Scientist: The starting design is a 71-residue minibinder against a DUF6884 domain-containing protein from Shewanella.

Target: MNTTAIAAARGHRPPLHTELEASKRTLILPCSEKKRPEPSTAFDLYQGTGYLSIVKKFDRELLDRAFKLYFMSAKYGLINASDWIEPYDLKLSDELVESFGKDQDLKDKALQQIQTMNFDTTLYLMVPKLYQRAFAVLAGTAINSFKEVVPATGGILSQRGQLKRLLVKEVEDAELRFQRKCST

Binder: NLTVTPGMSPAELRDVLRQIRRRKRARGGPGAPLTAEEQQLVAQAKQVLNGMDDDNDEADKVYEVLNLVLQ

A model of the two together, with the target as the first chain:
Amino acid sequence: MNTTAIAAARGHRPPLHTELEASKRTLILPCSEKKRPEPSTAFDLYQGTGYLSIVKKFDRELLDRAFKLYFMSAKYGLINASDWIEPYDLKLSDELVESFGKDQDLKDKALQQIQTMNFDTTLYLMVPKLYQRAFAVLAGTAINSFKEVVPATGGILSQRGQLKRLLVKEVEDAELRFQRKCST
Amino acid sequence: NLTVTPGMSPAELRDVLRQIRRRKRARGGPGAPLTAEEQQLVAQAKQVLNGMDDDNDEADKVYEVLNLVLQ
Repeated sequence: MNTTAIAAARGHRPPLHTELEASKRTLILPCSEKKRPEPSTAFDLYQGTGYLSIVKKFDRELLDRAFKLYFMSAKYGLINASDWIEPYDLKLSDELVESFGKDQDLKDKALQQIQTMNFDTTLYLMVPKLYQRAFAVLAGTAINSFKEVVPATGGILSQRGQLKRLLVKEVEDAELRFQRKCST
Repeated sequence: NLTVTPGMSPAELRDVLRQIRRRKRARGGPGAPLTAEEQQLVAQAKQVLNGMDDDNDEADKVYEVLNLVLQ
């Protein structure tokens, strides 16, 4: 018998931290060519302009209130933003995406990462089209588990505008949820 | 005279934006407005840039200069 199901049937409310964690959307970002020279978390390692410069205008704590953060890496596949990784010099290409389809270890790791996401919320795939294809190859049918998947669309400015508007909206919404739960 | 055309390469587009930035900086410090002509050129540059491949490294360099123009 599932003890969590029994507690819910008795009207027990999950801890505040669990409710806030379950409300986080999933945000997948692209890696960048420019990287720190030493190992770090994925979030700190990628130093590129464009997508990363938009994201890093927000404090990491604010981002973490709104999102579970992941990267599509040319070397490591799908990784968590907090994963400790080594710098590398490898650019995503059609050939690499094809090789992802044949790499069972990267596929298995991607499925492990996807298991940590919130399927009852939106998956935002805010990456260039080649990276969208890489994610699809690694995730396979697991992408169908999400309530909604919203990929970046259009050209380079359109995609970065979509990301900026998404970040403003979701960070503000998450802050309101946090304040309401902490005030009650 | 500066122009922006639909077939312009990333390098050409970047050079146009650099010249707009140079003219803006010559007119004053931070926050100097773009002229009406410059606003039109920037709008055209945005259209050309948005038609480039979304993973184009040269388009990223254009994007960087565009951001400096719009500061």

How does it sit?

Colleague: Its second and third helices gather around target Leu157, while the loop between them meets target Pro128 and Lys129. All structures and binding changes here are computed predictions, not observations. Each swap is made on the reference, the best design so far.

Scientist: Binder Asp54, in that loop, touches target Pro128, hydrogen-bonds to Gln159 and the Lys129 backbone, and salt-bridges Lys129. Will D54K let the binder engage more strongly?

Colleague: No, less strongly, the predictions say. No reliable pose emerges, but lysine would plausibly repel target Lys129.

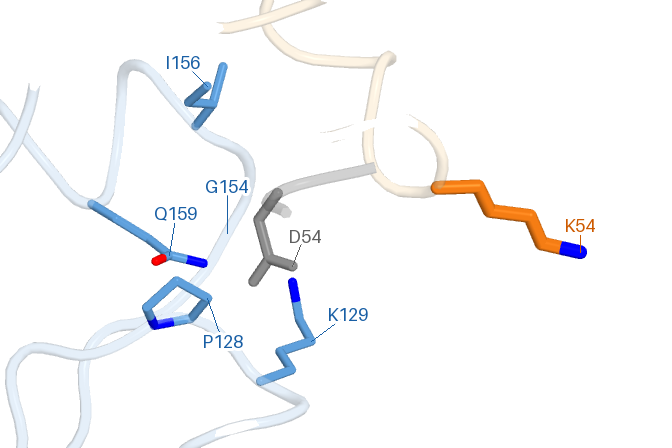
D54K overlaid on the earlier pose, old side chain gray and new orange, with target Pro128, Lys129 and Gln159 in blue. These views use one predicted model apiece and draw its polar contacts as dashes; the discussion ignores those that don't recur across predictions.

Scientist: Binder Tyr63, in helix three, rests against target Leu157 and Arg160. With Y63E, would the binder hold more firmly?

Colleague: No, far less firmly, as modelled. Its placement is uncertain; glutamate probably cannot replace the ring's broad packing surface.

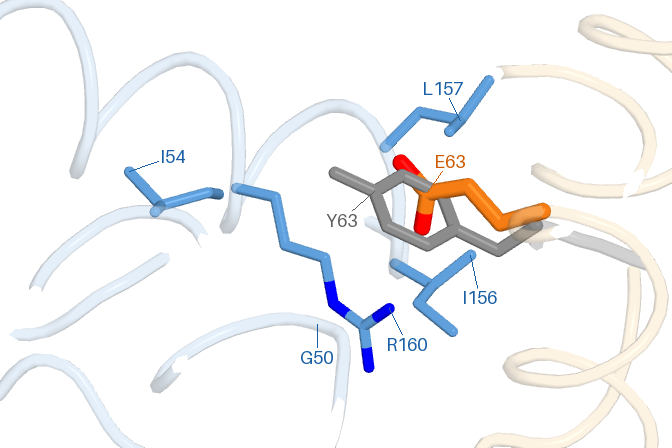
Y63E overlaid on the earlier pose, with target Leu157 and Arg160.

Scientist: Binder Lys46, in helix two, lies against target Leu157. Is K46E good or bad news?

Colleague: Bad news for predicted binding. Glutamate still touches that leucine, so the contacts don't explain the loss.

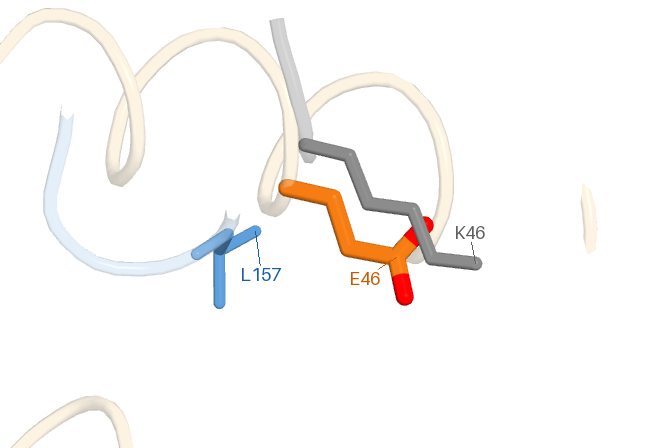
K46E with target Leu157.

Scientist: Binder Ala59, in helix three, grazes target Ile156. Does A59W leave binding intact?

Colleague: No, it impairs predicted binding. Tryptophan also just grazes Ile156, while binder Asp54 loses its packing and salt bridge with target Lys129. The bulk may displace the loop.

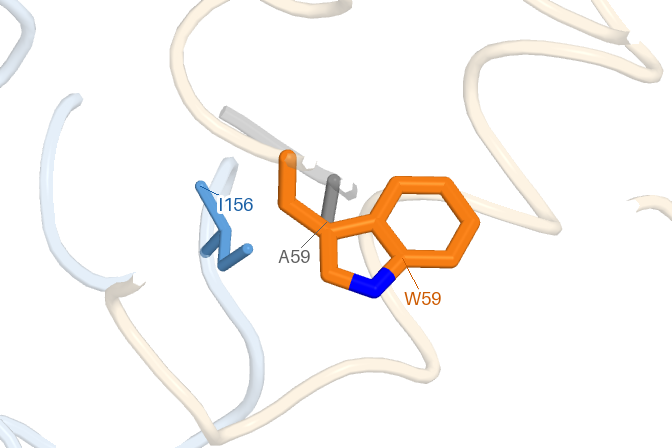
A59W with target Ile156.

Scientist: Back to binder Asp54, partner of target Lys129. Will D54Q strengthen engagement?

Colleague: No, it is predicted to weaken it greatly. There is no dependable pose, though losing the negative charge is a likely cause.

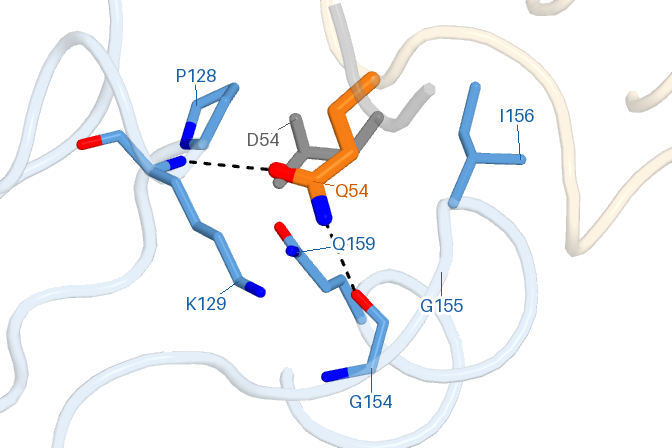
D54Q with target Pro128, Lys129 and Gln159.

Scientist: Binder Asp60, in helix three, salt-bridges target Arg160. Would D60Q give a firmer hold?

Colleague: Yes, a firmer predicted hold, and this design becomes the reference. Glutamine hydrogen-bonds to both target Thr49 and Arg160; its longer reach apparently outweighs the lost salt bridge.

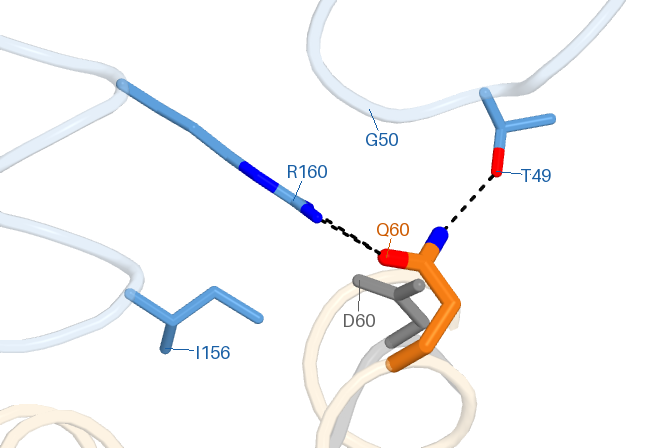
D60Q with target Thr49 and Arg160.

Scientist: What is the news for A59L, where binder alanine skims target Ile156?

Colleague: Very bad for computed binding, and the pose is unresolved. Both larger residues fare worse than alanine, suggesting limited room.

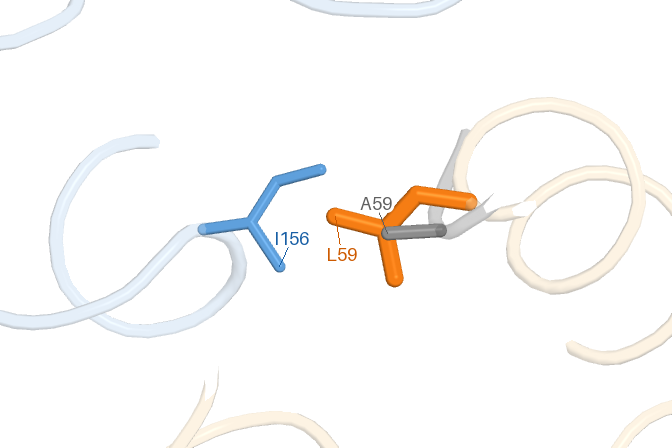
A59L overlaid on the earlier pose, with target Ile156.

Scientist: Binder Asn67, in helix three, makes no lasting target contact. Does N67Q preserve binding?

Colleague: Yes, and predicted binding improves, so the reference gains this swap. Gln67 only brushes target Thr49, but binder Tyr63 now packs against target Thr49 and Gly50. Binder Gln60 shifts its Thr49 hydrogen bond to the backbone, and binder Glu64 loses its own. The benefit may come from these neighbours resettling.

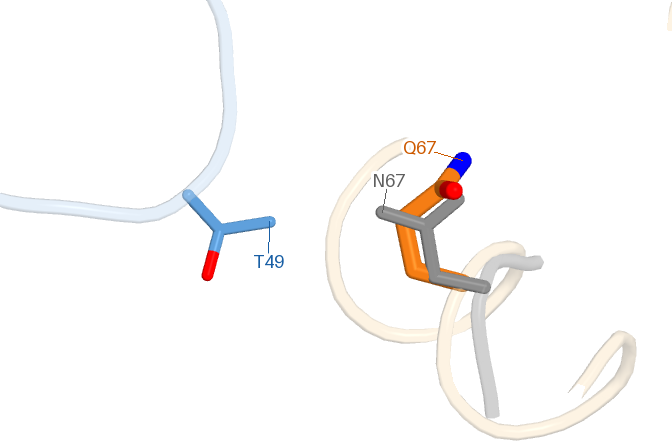
N67Q with target Thr49.

Scientist: Binder Lys46 leans on target Leu157. Will K46L make the binder engage more strongly?

Colleague: No, far less strongly in the prediction, with no trustworthy pose. Since glutamate also does worse, lysine's length or positive charge may matter.

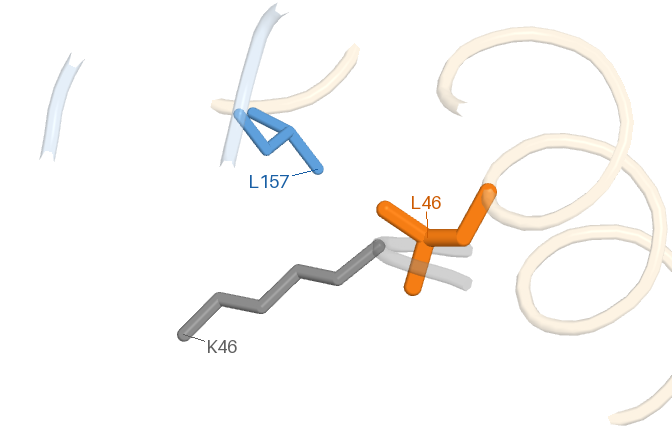
K46L with target Leu157.

Scientist: Binder Asn50, in helix two, touches target Gly155 and Leu157, and hydrogen-bonds to the backbone of Ile156 through Ser158 and to the Ser158 side chain. Would N50T hold more firmly?

Colleague: No, the expected hold is much weaker. Threonine, perhaps too short, loses those bonds and hardly reaches Leu157. Binder Leu66 leaves that leucine too. New contacts from binder Met52 and Ala59 to target Ile156, and binder Asp53 to target Lys129, apparently cannot compensate.

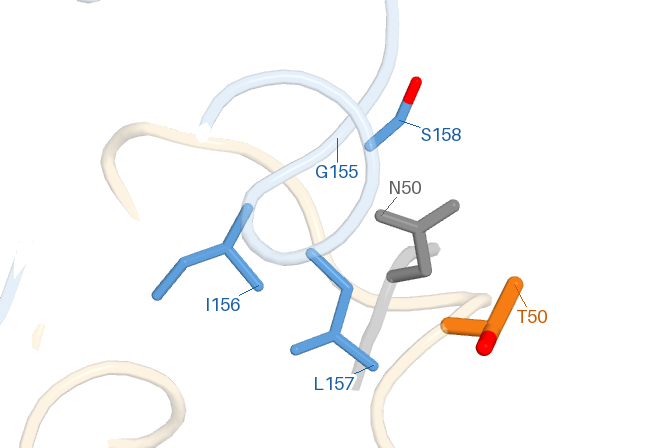
N50T with target Gly155 through Ser158.

Scientist: And N50E, replacing that same backbone-binding asparagine: good news or bad?

Colleague: Good news for predicted affinity, making this the reference. Glutamate hydrogen-bonds to the backbone of target Gly155, Leu157 and Ser158 and to the serine side chain, although binder Leu66 loses Leu157. A target helix begins here, and its exposed backbone NH groups probably welcome a negative charge.

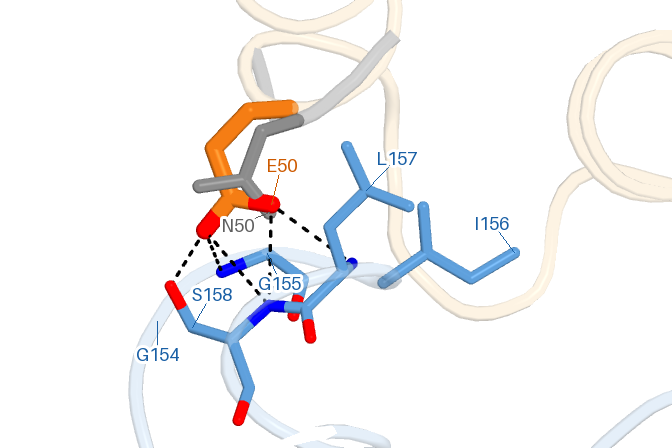
N50E with target Gly154 through Ser158.

Scientist: Binder Glu64, in helix three, sits against target Thr49. Does E64N leave binding intact?

Colleague: No, modelled binding drops sharply. Asparagine keeps the contact and adds a hydrogen bond, but binder Tyr63 loses Thr49, which may explain part of the drop.

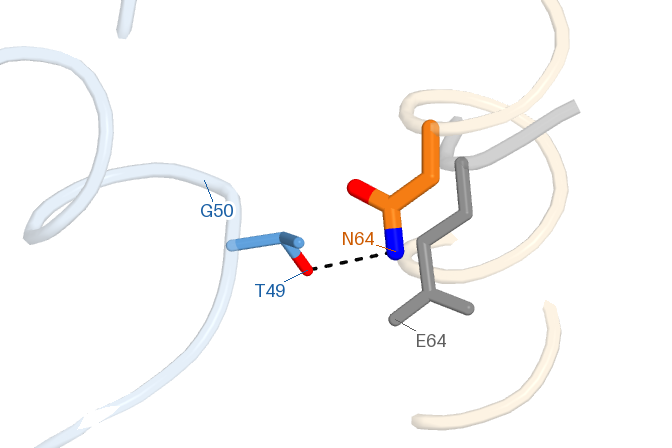
E64N with target Thr49 and Gly50.

Scientist: Binder Leu49, in helix two, nestles against target Ile156 and Leu157. Will L49M strengthen engagement?

Colleague: No, it is computed to be far weaker. Methionine keeps both contacts, yet binder Gln60 loses its bond to target Thr49, and binder Tyr63 leaves Thr49 and Gly50. Leucine's branched shape may help position helix three.

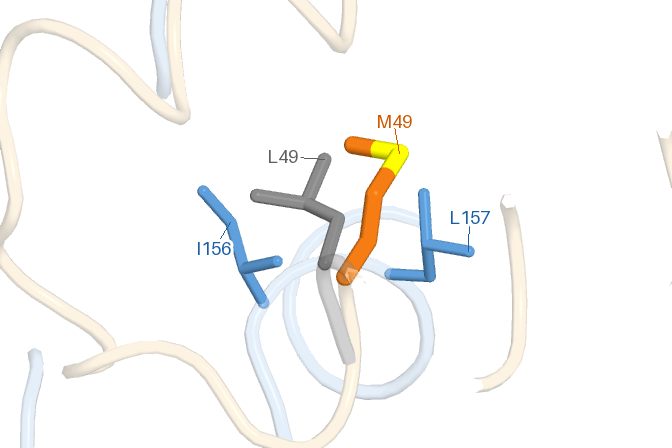
L49M with target Ile156 and Leu157.

Scientist: Binder Asp54 still pairs with target Lys129. Would D54N give a firmer hold?

Colleague: No, a much looser one is predicted. Asparagine keeps target Pro128 and Gln159 and gains Ile156, whose backbone also bonds to binder Glu50, but it loses Lys129. All three replacements remove the negative charge, which points to the salt bridge.

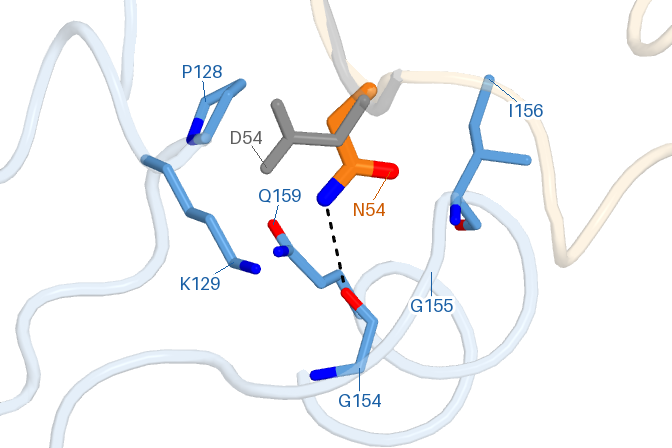
D54N with target Pro128, Lys129, Ile156 and Gln159.

Scientist: Binder Glu50 bonds to target Gly155, Leu157 and Ser158. What news does E50Q bring?

Colleague: Very bad news for predicted binding. Glutamine merely brushes Leu157 and Ser158, while binder Met52, Asp53 and Ala59 gain the same contacts as with threonine. Neutral asparagine bonds here, so charge isn't everything, but the longer side chain seems to need it.

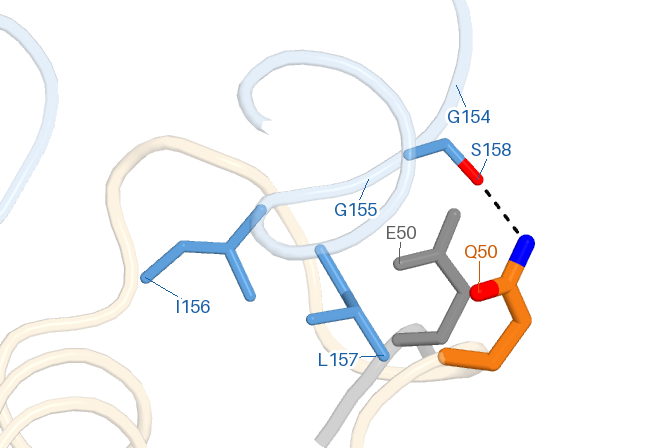
E50Q with target Gly154 through Ser158.

Scientist: Which design is best overall?

Colleague: The one carrying D60Q, N67Q and N50E. It is predicted to bind far better than the start, with a confidently modelled interface.

Its sequence: NLTVTPGMSPAELRDVLRQIRRRKRARGGPGAPLTAEEQQLVAQAKQVLEGMDDDNDEAQKVYEVLQLVLQ

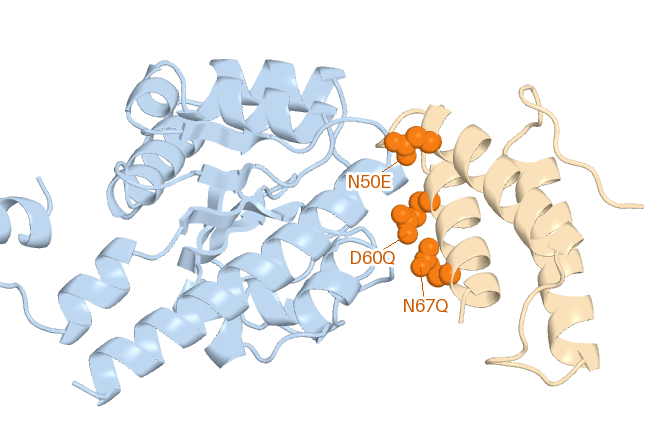
The final complex, target pale blue and binder pale orange, with changed side chains as orange spheres.

Scientist: What does this target want from a binder?

Colleague: The predictions favor two acidic anchors: binder Glu50 at the target backbone around Gly155 to Ser158, and binder Asp54 beside target Lys129. Around target Leu157, they favor the binder's long Lys46, branched Leu49 and aromatic Tyr63. Near target Thr49, they prefer long polar side chains: binder Gln60, which also reaches target Arg160, along with binder Glu64 and Gln67.

They disfavor bulk at binder position 59, losing the negative charge at 54, and threonine or glutamine at 50. Even mild-looking swaps such as L49M and E64N can keep their own contacts while costing others.